Biochemist: We start with a 66-residue minibinder: SIETLKAYVPTIKDADQRIIVRSFAEKAEKAERTGSMTREQIAQEGEKYMPLMNPENQAAVRAYLN

Its target is an 8-oxo-dGTP diphosphatase from the Terrabacteria group: MKCSSCCYLMENHRWLMLYRNRKPHDVNAGKWIGVGGKLEPGETMRQCALREIKEETGLLAEDLRYRGTVWFFYEGTEPEKIWLYTGEEFSGTLKDCDEGMLAWIPEEELSSLSLWEGDRIFLKKLMEQNSGIFSLELHYDRYGTLLGWKEREAEQE

Structure prediction before any mutation:
Amino acid sequence: MKCSSCCYLMENHRWLMLYRNRKPHDVNAGKWIGVGGKLEPGETMRQCALREIKEETGLLAEDLRYRGTVWFFYEGTEPEKIWLYTGEEFSGTLKDCDEGMLAWIPEEELSSLSLWEGDRIFLKKLMEQNSGIFSLELHYDRYGTLLGWKEREAEQE
Amino acid sequence: SIETLKAYVPTIKDADQRIIVRSFAEKAEKAERTGSMTREQIAQEGEKYMPLMNPENQAAVRAYLN
């Protein structure tokens, strides 16, 4: 099971999103995703999220809010567990990202993006003011079609 | 001109395409306003976005760069 972080930095009703287009054979190719990456030996998932934000965006996040987990099952690939974070406190200047194109997306435009269909489910939860910590299980076929999803028991960070 | 490119952006119907072109246009406008990049550097920056654009949007950006 791969373990990864995914963070959505937010400012002035805009969300920092990454359009994946620069890696061959990337299952995320042609999709907008949050900033994140794989856990490295010796770090917590929160440390992973902070490191990936700095590496991919050049920004220094000061505090991240843990929002939950996503269990990502994609036919023909290793399953992935993703820890979700949001962040509103950060500093620095946005830099180019080797993994794709970064953009500040107005909240009202998020639904129009090319997204994983399962991401639409949890992004809606992230936008709700009273959403608690949640856990989702997402199942995709080999063509990227969402076959099904369900809520799981919420997990502590 | 940058004004012409900026006026073009809202006519783009596809959201991914609109955001891609808008992102370049905003960077180019900031560079022109602040002097942070030469015209040649702005063109080089634009070439990074070109593979993400459809042909119509590429033409609009190239018209700005000429």
């Amino acid at each position: 099971m791969k373990c990864s972080s995914c963070c959505y930095l937010m400012e002035n009703h805009r969300w920092l999103m990454l359009y994946r287009n620069r890696k061959p054979h990337d299952v995320n190719a042609g999709k907008w995703i949050g900033v994140g990456g794989k856990l490295e030996p010796g770090e917590t998932m929160r440390q992973c999220a902070l490191r990936e934000i700095k590496e991919e965006t050049g920004l220094l996040a000061e505090d991240l809010r843990y929002r939950g987990t996503v269990w990502f099952f994609y036919e023909g690939t290793e399953p992935e567990k993703i820890w979700l974070y949001t962040g509103e406190e950060f500093s620095g200047t946005l830099k180019d990202c080797d993994e794709g194109m970064l953009a500040w997306i107005p909240e009202e435009e998020l639904s129009s993006l090319s997204l994983w269909e399962g991401d639409r489910i949890f992004l809606k939860k992230l936008m709700e003011q009273n959403s608690g910590i949640f856990s989702l299980e997402l199942h995709y076929d080999r063509y990227g079609t969402l076959l099904g999803w369900k809520e799981r028991e919420a997990e502590q960070e | 001109s940058i004004e012409t490119l900026k006026a073009y952006v809202p006519t783009i119907k596809d959201a991914d395409q609109r955001i891609i072109v808008r992102s370049f246009a905003e960077k180019a406008e900031k560079a022109e306003r602040t002097g942070s990049m030469t015209r040649e550097q702005i063109a080089q920056e634009g070439e990074k976005y070109m593979p993400l654009m459809n042909p119509e949007n590429q033409a609009a950006v190239r018209a700005y760069l000429n």

How does the binder sit?

Structural biologist: On its second helix, D16 hydrogen-bonds to target W32 and S114, I19 and I20 meet hydrophobic side chains, and R22 and K27 pair with target E109 and D96, respectively. Its third helix brings E45 and K48 near that same aspartate and lays Y49 and L52 against target M101. All these structures and outcomes are computed predictions, untested by experiment.

Biochemist: Rate the first step, E45K+L52Y, as positive, negative or null for affinity.

Structural biologist: Positive, the prediction says. Lysine replaces a likely repulsion from target D96 with a salt bridge. Tyrosine keeps leucine's packing against target Y19, N21 and M101, reaches G100 and hydrogen-bonds to N21. Either swap could be responsible, and both enter the working design.

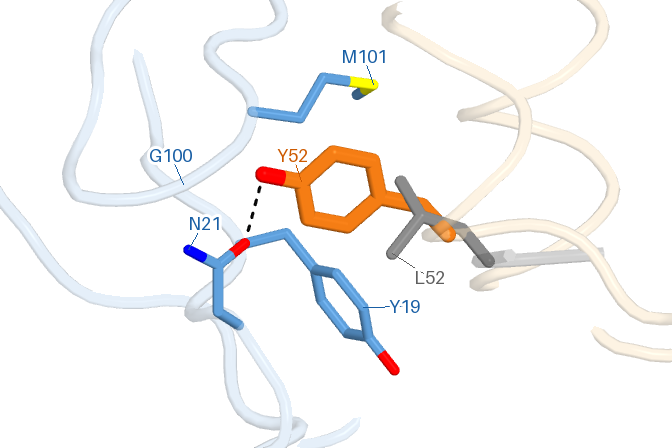
L52Y beside target Y19, N21, G100 and M101, with the old side chain gray, the new orange and target residues blue. Each close-up shows one of several predicted models, with close polar atoms joined by dashes; the text counts only contacts that most of the models share.

Biochemist: Does A15L+S23A+K48R undermine what the working design does well?

Structural biologist: Yes, predicted binding weakens. On the second helix, L15 adds contact with target E109, while A23 only grazes the surface. Binder R48 bridges to target D98 as well as D96. These contacts don't explain the loss.

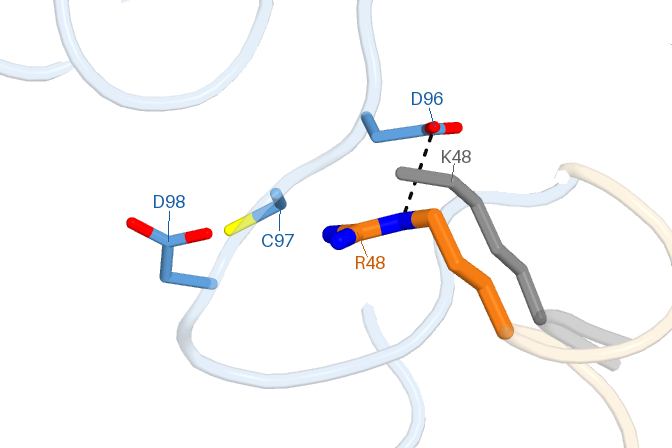
K48R beside target D96, C97 and D98.

Biochemist: Briefly: I20F+M50L+Y52I and binding?

Structural biologist: Impaired, as modelled. Binder F20 keeps the same partners, and position 50 makes no lasting contact. I52 loses target G100 and N21, hydrogen bond included, but the blame can't be assigned to one swap.

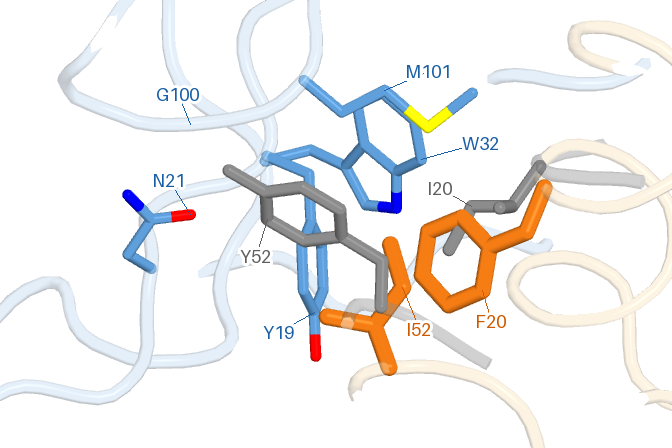
Y52I and I20F among target Y19, N21, W32 and M101.

Biochemist: Would you expect I19A to help the binder engage?

Structural biologist: Yes, it is predicted to help, and we keep it. Alanine gives up target I105 but still touches W32, while binder R22 gains packing against target P106. Perhaps the smaller side chain lets the helix settle better.

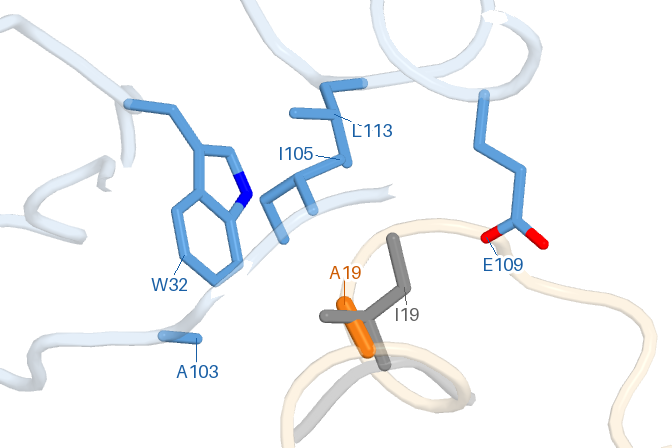
I19A near target W32, I105 and L113.

Biochemist: True or false: Y52L strengthens binding.

Structural biologist: False; computed binding is essentially unchanged, so tyrosine stays. Leucine retains only target Y19, but binder S23 gains packing and a hydrogen bond to target L102's backbone, which may compensate.

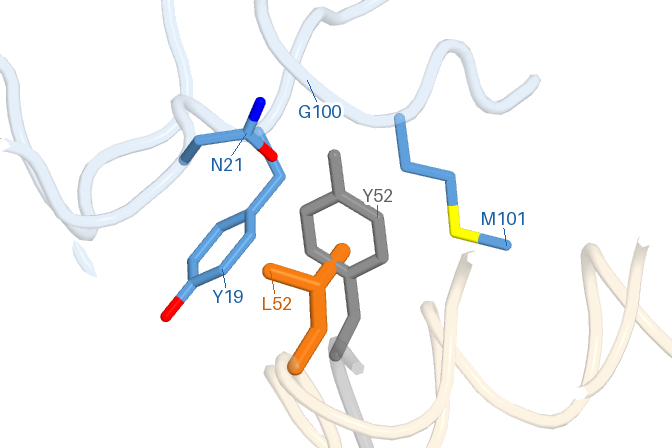
Y52L beside target Y19, N21, G100 and M101.

Biochemist: Does S23T strengthen binding?

Structural biologist: No, predicted binding stays about the same. Serine skims target L102 and A103, whereas threonine rests against M101 and A103. The fuller contact brings no evident gain, so serine remains.

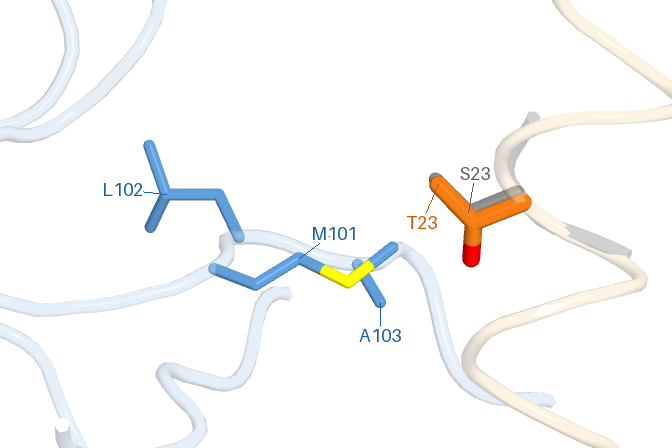
S23T against target M101, L102 and A103.

Biochemist: How would you rate I20A+E26D for affinity?

Structural biologist: Negative, by prediction. Binder position 26, on the second helix, keeps its salt bridge to target R14. Shrinking I20 trades packing against target Y19 and W32 for M101, and leaving those rings is the likelier cost.

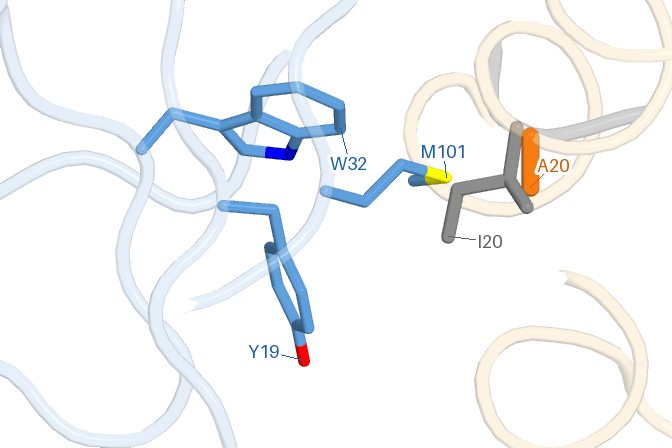
I20A near target Y19, W32 and M101.

Biochemist: Does S23T+K45R undermine the working design?

Structural biologist: No, it keeps pace in the predictions, though it isn't adopted. Threonine again meets target M101 and A103, and arginine preserves the salt bridge to target D96. Either positive side chain seems to serve.

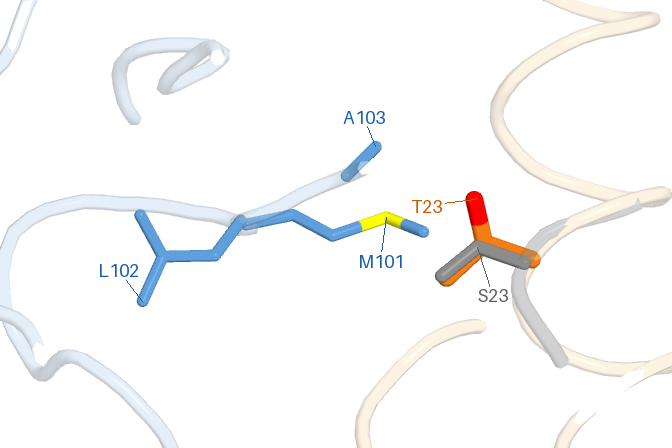
S23T beside target M101, L102 and A103.

Biochemist: In brief, what does D16T+I20Y do to binding?

Structural biologist: It impairs modelled binding severely. Threonine still hydrogen-bonds to target W32 but loses aspartate's bonds to the side chain and backbone of target S114. Binder Y20 keeps the aromatic contacts and adds target M101. I suspect the lost bonds, though tyrosine's bulk could contribute.

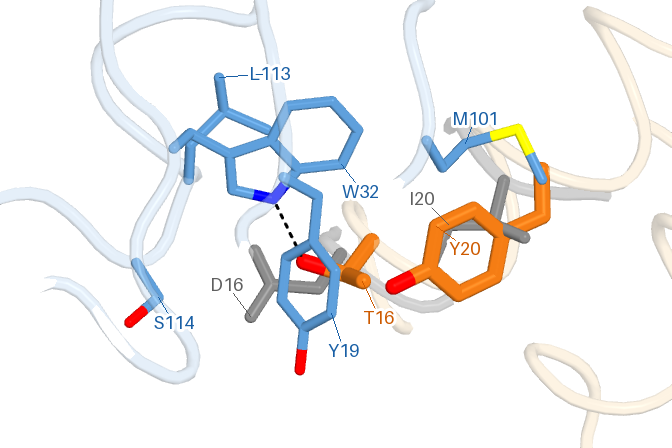
D16T and I20Y among target Y19, W32, M101 and S114.

Biochemist: Should R22W help engagement?

Structural biologist: No, it is expected to hinder it. Arginine lies against target P106 and pairs with E109, while tryptophan finds no stable partner. Those interactions apparently outweigh arginine's closeness to the target's positively charged R14.

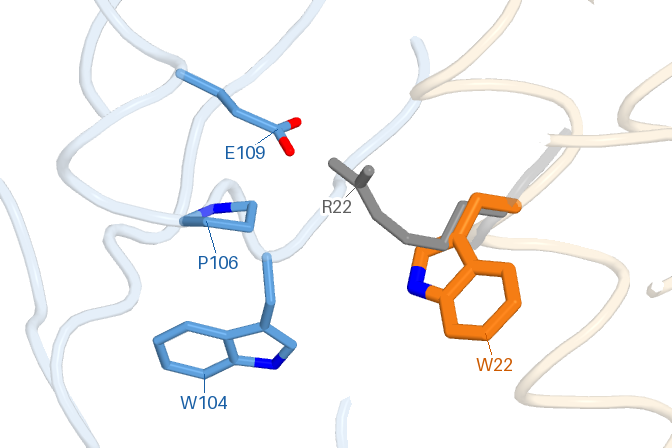
R22W near target W104, P106 and E109.

Biochemist: True or false: S23T+K27L+Y52L strengthens binding.

Structural biologist: True, predicted binding improves, and all three are carried forward. T23 meets target M101 and A103, and L52 keeps only target Y19. Binder K45 gains packing against target D96, and binder Y49 hydrogen-bonds to it. Position 27 has no stable contact just before or after this step. S23T and Y52L were each neutral alone, suggesting an indirect effect of K27L or of the combination.

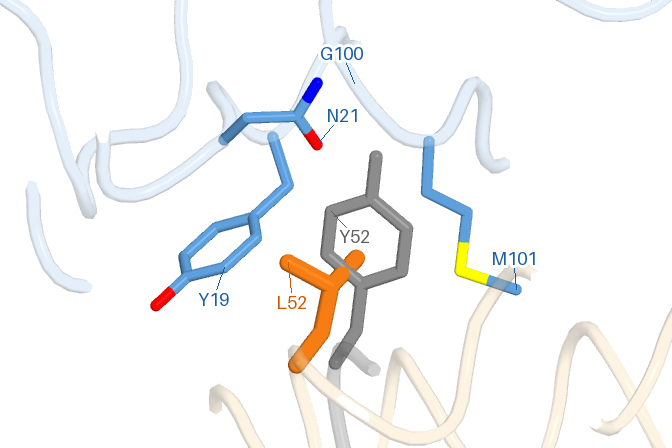
Y52L near target Y19, N21, G100 and M101.

Biochemist: Does L52A strengthen binding?

Structural biologist: No, computed binding gets weaker. Alanine still touches target Y19, but binder Y49 loses its hydrogen bond to target D96. A larger side chain may help position the third helix.

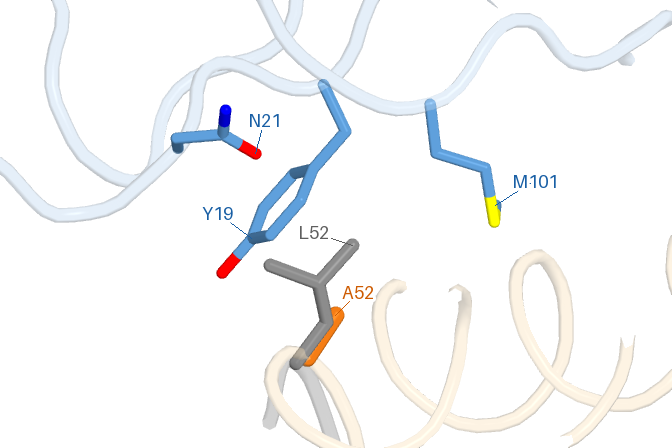
L52A beside target Y19, N21 and M101.

Biochemist: Positive, negative or null for affinity: R22N+K48I+L52Q?

Structural biologist: Strongly negative, as predicted. N22 loses target P106 and E109, I48 still touches target D96, and Q52 leaves target Y19 for N21 and M101. Binder Y49's hydrogen bond also disappears. Several losses probably add up.

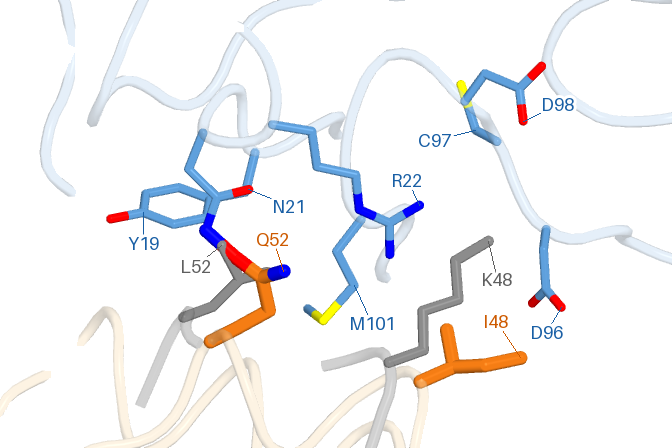
L52Q and K48I among target Y19, N21, D96 and M101.

Biochemist: Does T23F+K48H undermine the working design?

Structural biologist: Yes, predicted binding falls sharply. F23 adds target L102 to threonine's contacts, while H48 only brushes target D96, where lysine packed. The ring may be too bulky against the target's strand, but this step doesn't separate the swaps.

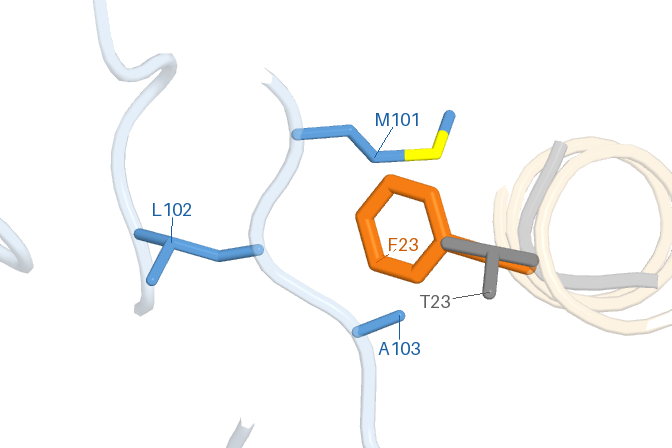
T23F against target M101, L102 and A103.

Biochemist: Briefly: D16L+Y49F and binding?

Structural biologist: Greatly impaired in the prediction. The binder can't be placed reliably, so its new contacts are unknown. Chemically, the swaps remove the groups that hydrogen-bonded D16 to target W32 and S114, and Y49 to target D96, a plausible cause.

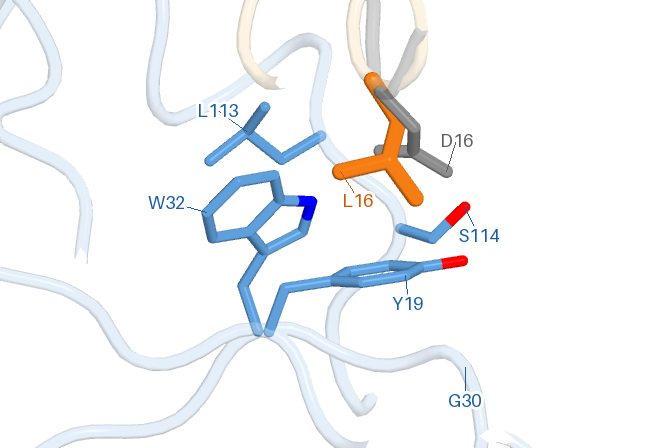
D16L laid onto the working design's pose, near target Y19, W32 and S114.

Biochemist: Would you expect K45D+L52N to help?

Structural biologist: No, modelled engagement suffers. D45 loses the salt bridge to target D96 and may be repelled by it. N52 keeps target Y19 and hydrogen-bonds to N21, but binder I20 loses target Y19 and W32. A new salt bridge from binder R18 to target E109 apparently cannot compensate.

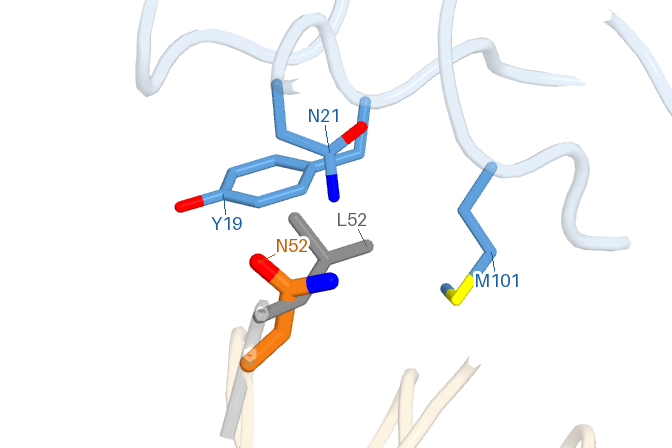
L52N beside target Y19, N21 and M101.

Biochemist: Which design ranks highest overall?

Structural biologist: The one carrying I19A+S23T+K27L+E45K, with a confidently modelled interface and far better predicted binding than the start: SIETLKAYVPTIKDADQRAIVRTFAELAEKAERTGSMTREQIAQKGEKYMPLMNPENQAAVRAYLN

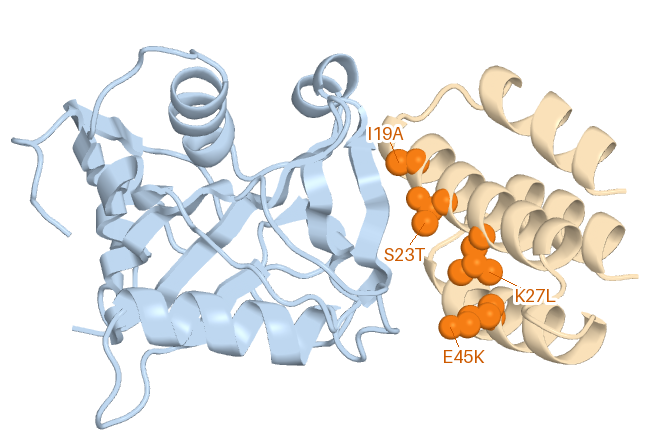
The final complex, with the target pale blue, the binder pale orange and side chains that differ from the start as orange spheres.

Biochemist: So what does this target want from a binder?

Structural biologist: On the binder's second helix, the predictions favor aspartate at 16 for hydrogen bonds to target W32 and S114, small alanine at 19, isoleucine at 20 against target Y19 and W32, and arginine at 22 for target P106 and E109. Serine or threonine suits 23.

On the third helix, they favor a positive charge at 45, with K48 and Y49 also gathered around target D96, and leucine or tyrosine at 52 against target Y19.

They disfavor tryptophan at 22 and alanine at 52. Less certainly, because those swaps came in combinations, they argue against replacing D16, putting alanine or an aromatic ring at 20, adding a large ring at 23, or placing an acid at 45.